Reworking a nanobody against a Saccharothrix anti-sigma factor antagonist

The starting design is a 125-residue nanobody that sets all three CDR loops against an anti-sigma factor antagonist from Saccharothrix. Every structure and binding outcome here is a computed prediction rather than a measurement.

Target sequence: MTALEPDLRTRVDVADGGRAVLLHVRGEVDQGAVERLDWAFTEAVGTATRVGARLLLVELGEVEYFASVGMTALLHAQERADRCGVELVVVAPARHLVTTLLAMTGLDTVIRVVHSADDALAEVDPGTPER

Starting nanobody: QVQLVESGGGSVQAGGSLRLSCAASGSILEFRNLGWFRQAPGKEREGVAALRRILGKTYYANSVKGRFTVSLDNAKNTVYLQMNSLKPEDTALYYCAAGKGWSKDLLLPSSFAYWGQGTQVTVSA

The two are predicted to dock like this:
């Protein structure tokens, strides 16, 4: 990746009172960025385990390019999350390029995709009181 | 590969209760979805109850809602179906099912790749 192109940026946040972790991803997911993305997934799953969160929201709505290596990284991250008792859910707008790519490849039958984080968060909070 | 083995079927009079068990020979932690299906003679296999393993959300066919409860015991590697207020129309071969993928509708058989051999439930009037 050259200095003239957007670089991959990631941020991990704890949300919903520690019941979810959000991984925000922005920029381009290509061969040069995939190691950083893999580290970000590892950090996000580890954070979820440490705080006892069972939901990891991967927000991809600010991704501008998404190569096949990014799809492989998502599948690997989901397998890791599943083993740790964490549900990985991709969040992207309905008309976003990532949503389209996952649908075209059939990966949306393997990875849950929602268009709003609220849809996934409702499943974590099935009426149990939290303080 | 994981094998699923159902047990707990039998004959009961209407209004009675049964609890079905589904033991997995491997780890159920491999699966995101667990479910119970049934098939009466001459009918299509239909979804009865299902559970998303990680978040614990449950789903029920309208015909059994309020009467049946699906649950999971991770320590025993076992899925249960508690069936109360049984009716003759509940008579069927009951199957345990497991799946690894994402599916919006967990009451569809196509949402599951792994199946037990079934246990018979017979409810007499």
């Amino acid at each position: 990746m050259t200095a003239l192109e957007p670089d991959l940026r990631t941020r991990v946040d704890v949300a919903d009172g520690g019941r979810a972790v959000l991984l925000h991803v922005r920029g381009e997911v290509d061969q040069g960025a995939v190691e950083r993305l893999d580290w970000a997934f590892t950090e996000a799953v580890g954070t979820a385990t440490r705080v006892g969160a069972r939901l990891l929201l991967v927000e991809l709505g600010e991704v501008e390019y998404f190569a096949s290596v990014g799809m492989t990284a998502l599948l690997h991250a989901q397998e890791r999350a599943d083993r740790c008792g964490v549900e990985l859910v991709v969040v992207a707008p309905a008309r976003h390029l990532v949503t389209t790519l996952l649908a075209m490849t059939g990966l949306d039958t393997v990875i849950r995709v929602v268009h709003s984080a609220d849809d996934a968060l409702a499943e974590v909070d099935p009426g149990t009181p939290e303080r | 590969q994981v094998q699923l083995v159902e047990s707990g079927g039998g004959s009961v009079q209407a209004g009675g209760s049964l609890r079905l068990s589904c033991a997995a020979s491997g780890s159920i932690l491999e699966f995101r979805n667990l479910g119970w299906f049934r098939q009466a003679p001459g009918k299509e296999r239909e979804g009865v109850a299902a559970l998303r393993r990680i978040l614990g959300k449950t789903y029920y066919a309208n015909s059994v809602k309020g009467r049946f409860t699906v649950s999971l015991d991770n320590a025993k590697n076992t899925v249960y179906l508690q069936m109360n207020s049984l009716k003759p129309e509940d008579t069927a071969l009951y199957y345990c099912a497991a799946g690894k993928g994402w599916s919006k509708d967990l009451l569809l058989p196509s949402s599951f790749a792994y199946w037990g051999q079934g246990t018979q439930v017979t409810v007499s009037a």

Numbering is sequential along each chain, and residues belong to the binder unless assigned to the target. In CDR1, Arg32 forms salt bridges with target Asp82 and Glu87 and hydrogen-bonds to target Gln78. In CDR2, Ile54 and Leu55 lie against the stretch around target Glu87. In CDR3, Trp102 pairs its backbone with that of target Thr109 and covers target Val110, Ile111 and Arg112.

Do W102Y, S103P and F112Y together raise, lower or preserve binding? They are predicted to raise it, and this variant becomes the current lead. Tyr102 keeps the backbone pairing and adds a hydrogen bond to target Arg112. Pro103 only grazes the target and Tyr112 makes no lasting contact. The new bond is a plausible cause, but no substitution is tested alone.

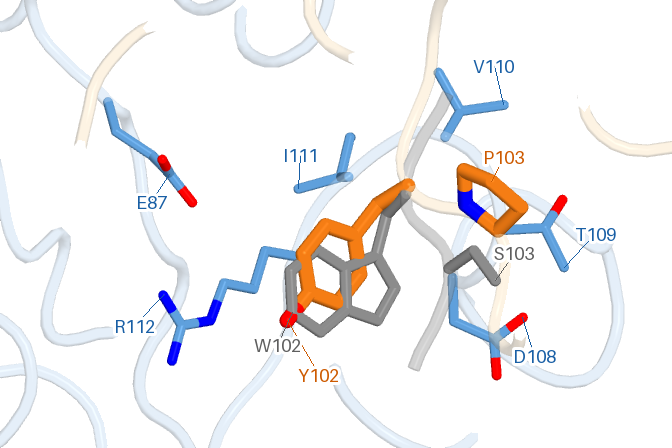
W102Y and S103P near target Thr109 and Arg112, with old side chains gray, new ones orange and target residues blue. The close-ups each come from a single predicted structure, whose polar contacts are dashed; the description keeps to bonds found in a majority of the models.

In which direction does R52N push binding? Sharply downward, by prediction. Arg52 in CDR2 has no steady target contact, yet with asparagine the nanobody cannot be placed reliably. The contacts do not explain this loss.

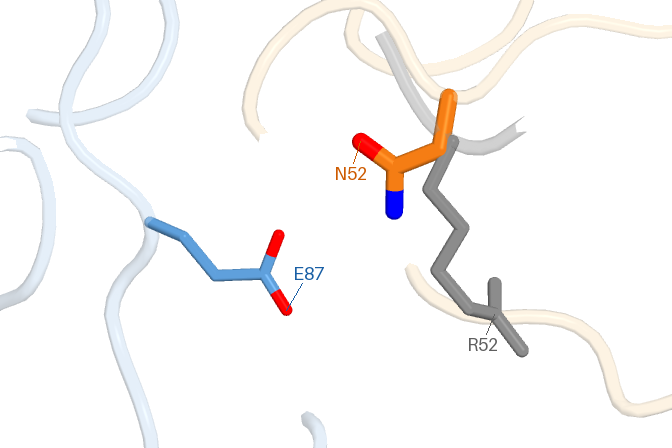
R52N beside target Glu87.

Could N33Y, R52N and G101R give a tighter hold? No, the modelled hold is far looser, with no dependable placement. Of the original residues, only Gly101 even brushes the target. R52N, already damaging alone, may be enough to account for the result.

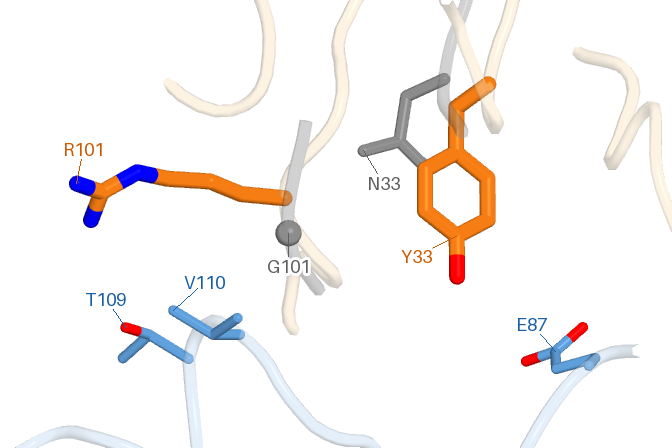
G101R and N33Y with target Glu87, Thr109 and Val110.

If built, would the L29F, K57R and Y102S variant beat the current lead? Probably not; it is predicted to fall short. The nanobody shifts, Phe29 loses leucine's light contact, and Arg57 reaches target Glu123. Ser102 keeps the backbone pairing but hydrogen-bonds to target Val110 instead of target Arg112. Losing the aromatic ring may outweigh the gains.

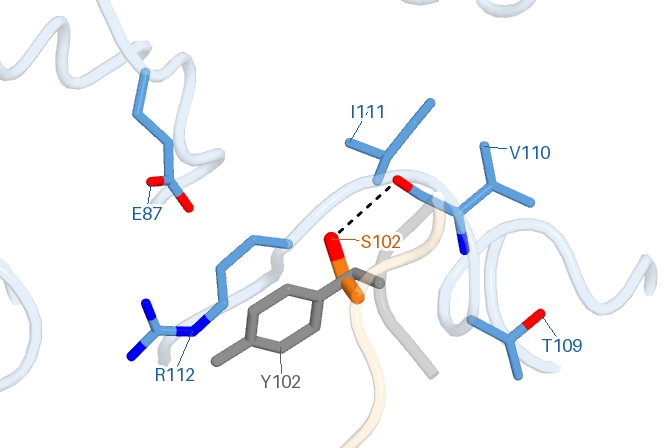
Y102S near target Thr109, Val110 and Arg112.

What happens to binding with I54K, G101K and Y102F? It likely drops steeply, and no clear binding mode emerges. Lysine puts a charge where Ile54 nestles against target Gly85 and Val86, while phenylalanine removes the hydroxyl of Tyr102. Either could hurt, as could the added bulk at 101.

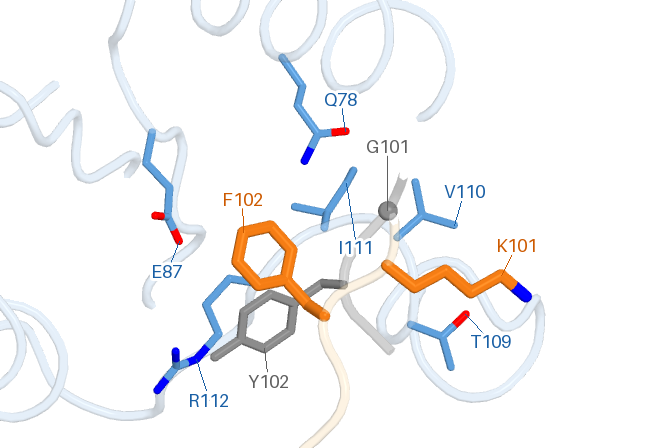
Y102F and G101K near target Thr109, Val110 and Arg112.

Do I54L, L55F and G101A raise, lower or preserve binding? They greatly lower predicted binding and leave the complex ill defined. Both CDR2 positions stay hydrophobic, which suggests that the surface around target Val86 and Glu87 also demands a particular shape.

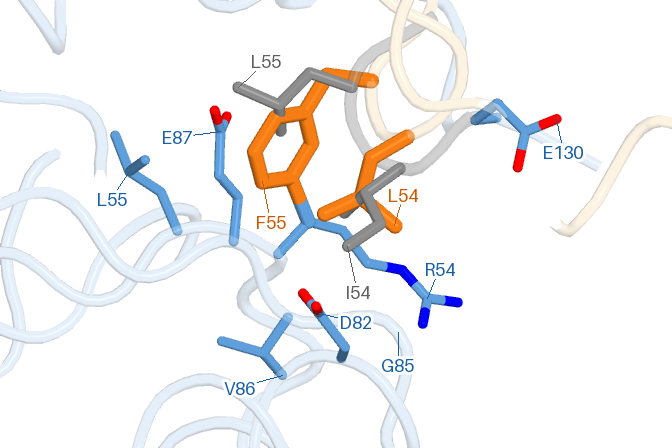
I54L and L55F near target Arg54, Val86 and Glu87.

Which way does G101R alone push binding? Downward, in the prediction. Arginine turns a glancing contact with target Thr109 into a hydrogen bond, and Tyr102 gains one to target Glu87. These gains do not explain the decline; perhaps this loop benefits from glycine's flexibility.

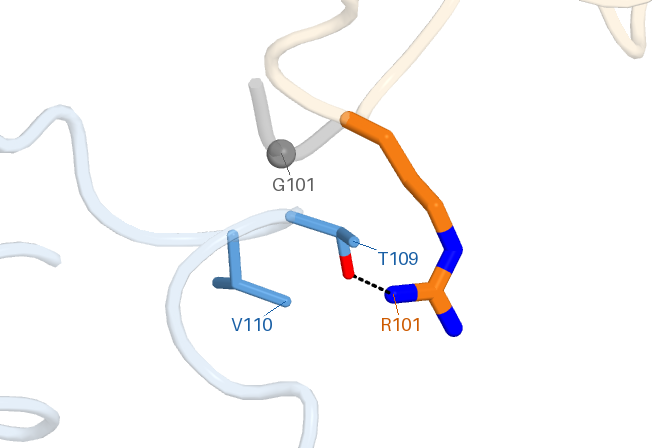
G101R beside target Thr109 and Val110.

Could I54L alone tighten the hold? No, the expected hold is much looser, with no settled orientation. Ile54 fits against target Asp82, Gly85, Val86 and Glu87 while its backbone hydrogen-bonds to target Arg54. Leucine has the same atoms but branches farther from the backbone, so branching probably matters to the fit or the loop's shape.

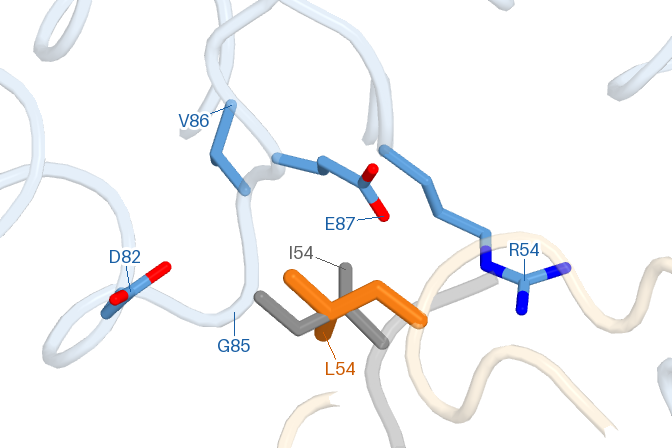
I54L among target Arg54, Asp82, Gly85, Val86 and Glu87.

Assuming it were built, would the E30V, I54E and L55K variant outdo the current lead? Probably not; it is predicted to fall far short and finds no convincing placement. Glu30 only skims target Arg83, so the likelier cost is charging both hydrophobic CDR2 residues, with Glu54 potentially repelled by target Glu87.

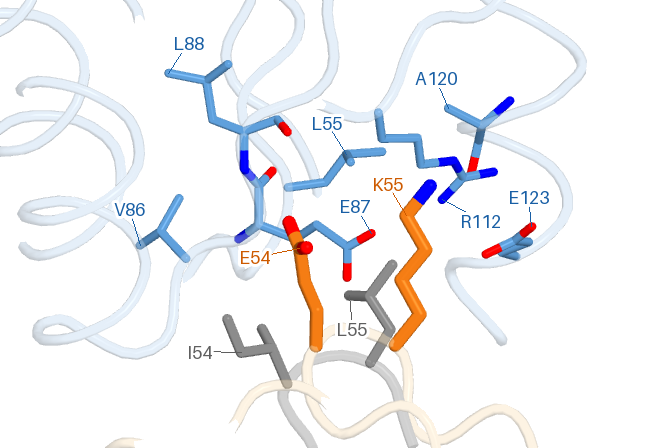
I54E and L55K, laid onto the earlier design's pose, near target Val86, Glu87 and Glu123.

What happens to binding in the L55E variant? It likely plunges, and the binding mode becomes uncertain. The binder's Leu55 rests against target Arg54, Glu87 and Glu123. Glutamate might pair with the arginine, but it would face two acids and give up nonpolar packing.

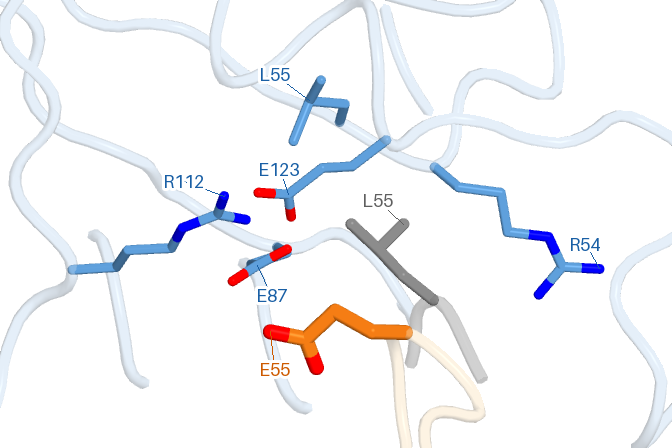
L55E near target Arg54, Glu87 and Glu123.

Does L29S raise, lower or preserve binding? It roughly preserves predicted binding, and the current lead keeps Leu29. Both side chains merely brush target Asp82 and Arg83, consistent with a tolerant position on the rim.

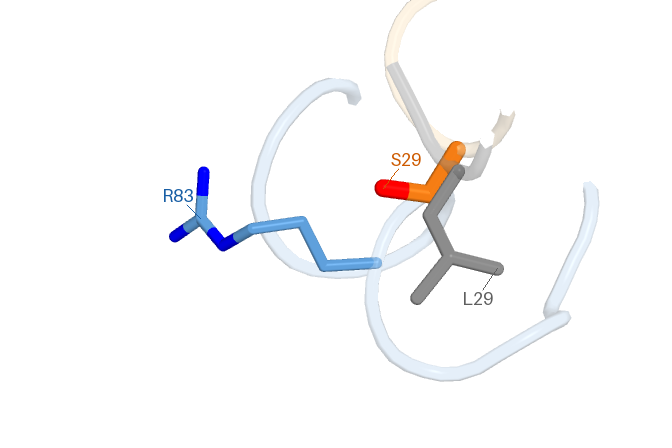
L29S beside target Arg83.

In which direction do R32S, K57Y and Y102T push binding? Far downward, by prediction, with no trustworthy complex. Serine cannot reproduce Arg32's salt bridge to target Asp82, and threonine lacks the reach of Tyr102 toward target Arg112. Lys57 has no steady contact to lose, so the other two substitutions are the stronger suspects.

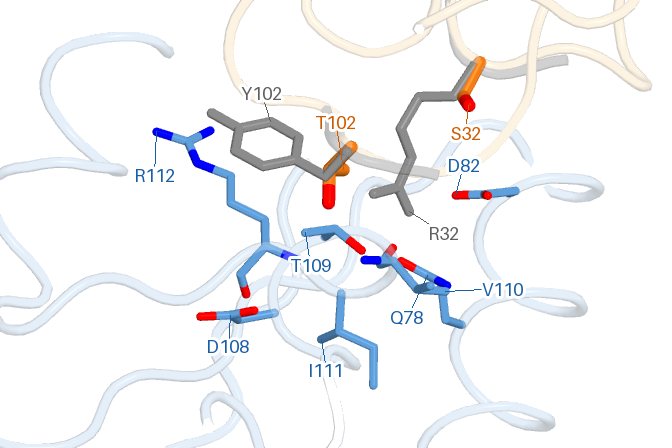
Y102T and R32S, laid onto the earlier design's pose, near target Gln78, Asp82 and Arg112.

Could N33Y, G99S and G101R give a tighter hold? Yes, a far tighter predicted hold, and all three enter the current lead. Arg101 hydrogen-bonds to target Thr109, while Tyr33 and Ser99 make no steady target contact. The nanobody shifts, and Arg52 now forms salt bridges with target Glu87 and Glu123, despite approaching the like charge of target Arg112. Some contacts go, including Tyr102's hydrogen bond to that arginine. Since G101R alone is harmful, its companions may reshape the loops to accommodate it. The earlier round combining N33Y and G101R lacked both Ser99 and Arg52.

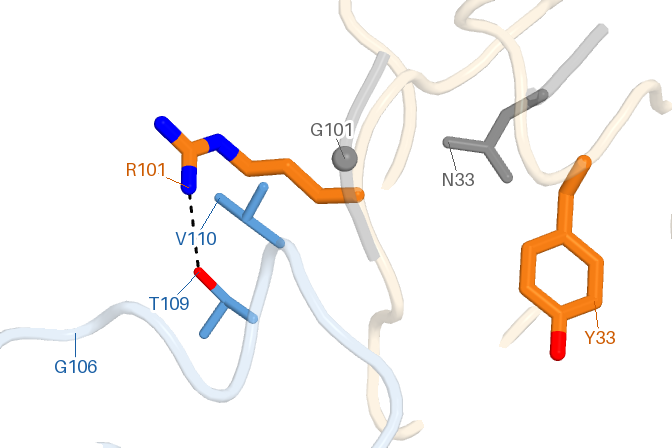
G101R and N33Y with target Gly106, Thr109 and Val110.

Would a variant built with L29R, R52Y and L55Y beat the current lead? Probably not; it is computed to fall far short, without a reliable placement. Tyrosine cannot make Arg52's salt bridges and may crowd the site of binder Leu55. Arginine at 29 would also put a positive charge where leucine meets target Arg83.

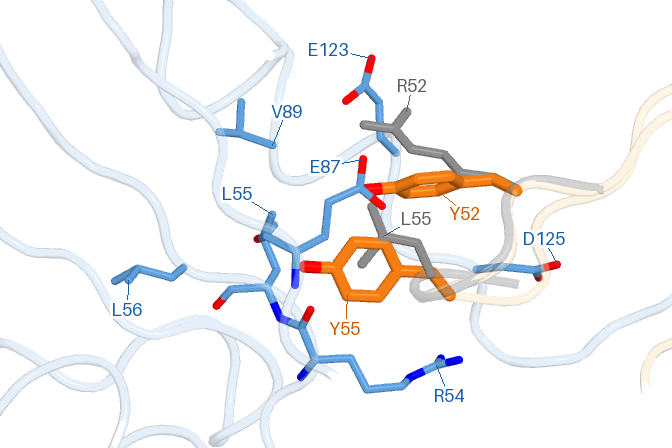
L55Y and R52Y, laid onto the earlier design's pose, near target Arg54, Glu87 and Glu123.

What happens to binding with R101L, Y102W and P103S? It likely falls a long way. Leu101 loses the hydrogen bond to target Thr109. Trp102 bonds to the backbone of target Asp108 but gives up tyrosine's bonds to target Glu87 and Thr109. Position 103 stays out of contact. The larger ring may sit poorly in this version of CDR3.

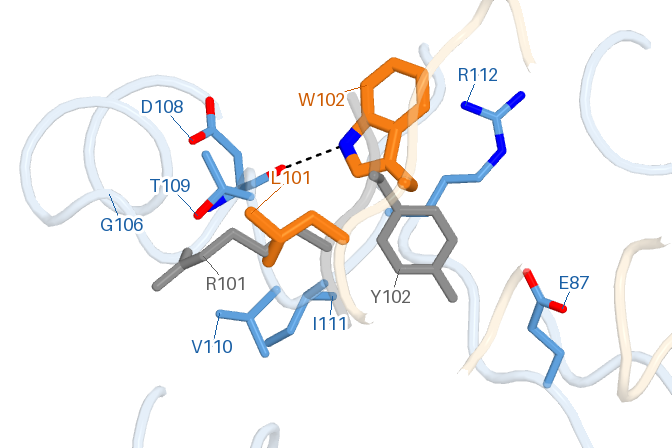
Y102W and R101L near target Glu87, Asp108 and Thr109.

Does Y59V raise, lower or preserve binding? It raises predicted binding and joins the current lead. Neither residue at this CDR2 position steadily touches the target, but nearby Lys57 now leans on target Glu123. The benefit is presumably indirect, perhaps a small adjustment of the loop.

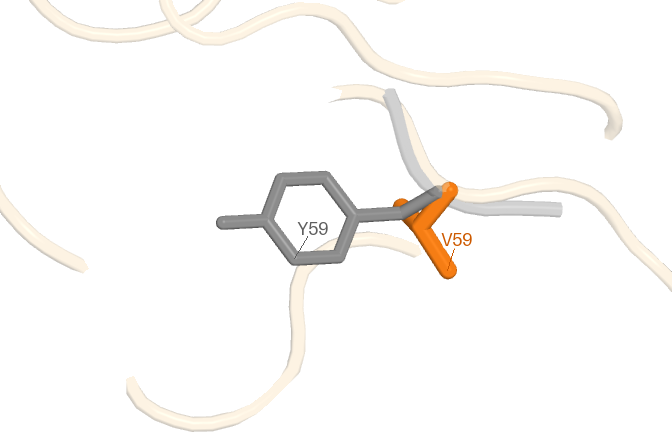
Y59V, with no target residue close enough to draw.

In which direction does I54L push binding in this newer background? Steeply downward again, by prediction. Leucine keeps the backbone bond to target Arg54 and the same packing partners, target Gly85, Val86 and Glu87. The contacts leave the loss unexplained, though two rounds now point to isoleucine's particular shape.

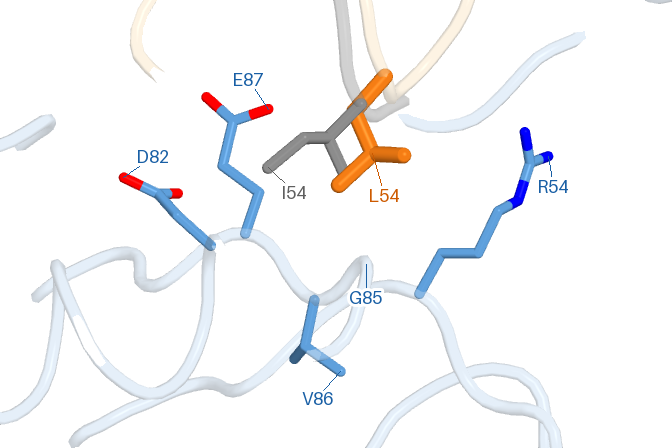
I54L near target Arg54, Gly85, Val86 and Glu87.

Could R32H, G56Q and R101I tighten the hold? No, the modelled hold is looser. His32 replaces the salt bridge to target Asp82 with a hydrogen bond, and Ile101 touches target Thr109 without bonding to it. Gln56 adds a hydrogen bond to target Arg54, apparently too little to compensate.

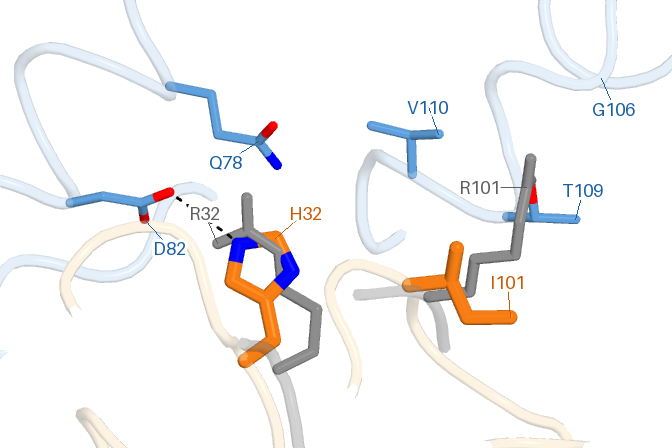
R32H and R101I near target Gln78, Asp82 and Thr109.

The best design overall carries N33Y, Y59V, G99S, G101R, W102Y, S103P and F112Y. It is predicted to bind far better than the start, with a confidently modelled interface.

Final nanobody: QVQLVESGGGSVQAGGSLRLSCAASGSILEFRYLGWFRQAPGKEREGVAALRRILGKTVYANSVKGRFTVSLDNAKNTVYLQMNSLKPEDTALYYCAASKRYPKDLLLPSSYAYWGQGTQVTVSA

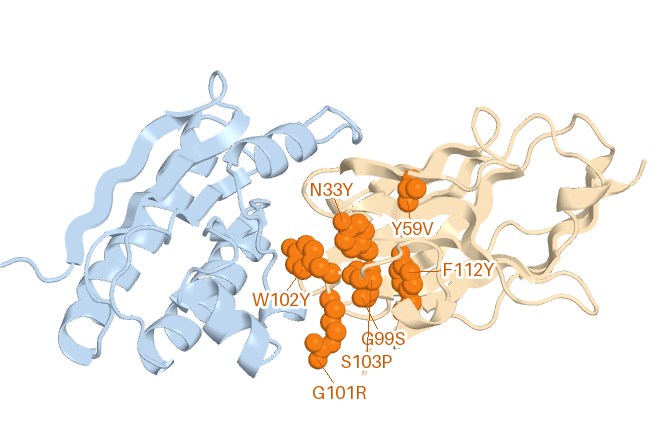
The whole final complex, with the target pale blue, the binder pale orange and side chains that differ from the start as orange spheres.

The predictions favor a binder that meets this target's acids with arginine: Arg32 for target Asp82, and Arg52 for target Glu87 and Glu123. They favor aliphatic packing in CDR2, specifically isoleucine at 54 alongside leucine at 55. In CDR3 they favor Tyr102, which combines ring packing, backbone pairing and a hydrogen bond to target Glu87. Arg101 against target Thr109 is favored only in the company of Tyr33 and Ser99, and valine at 59 appears to help indirectly. The predictions argue against replacing Arg52, introducing charge at 54 or 55, shrinking residue 102, or treating leucine as interchangeable with Ile54.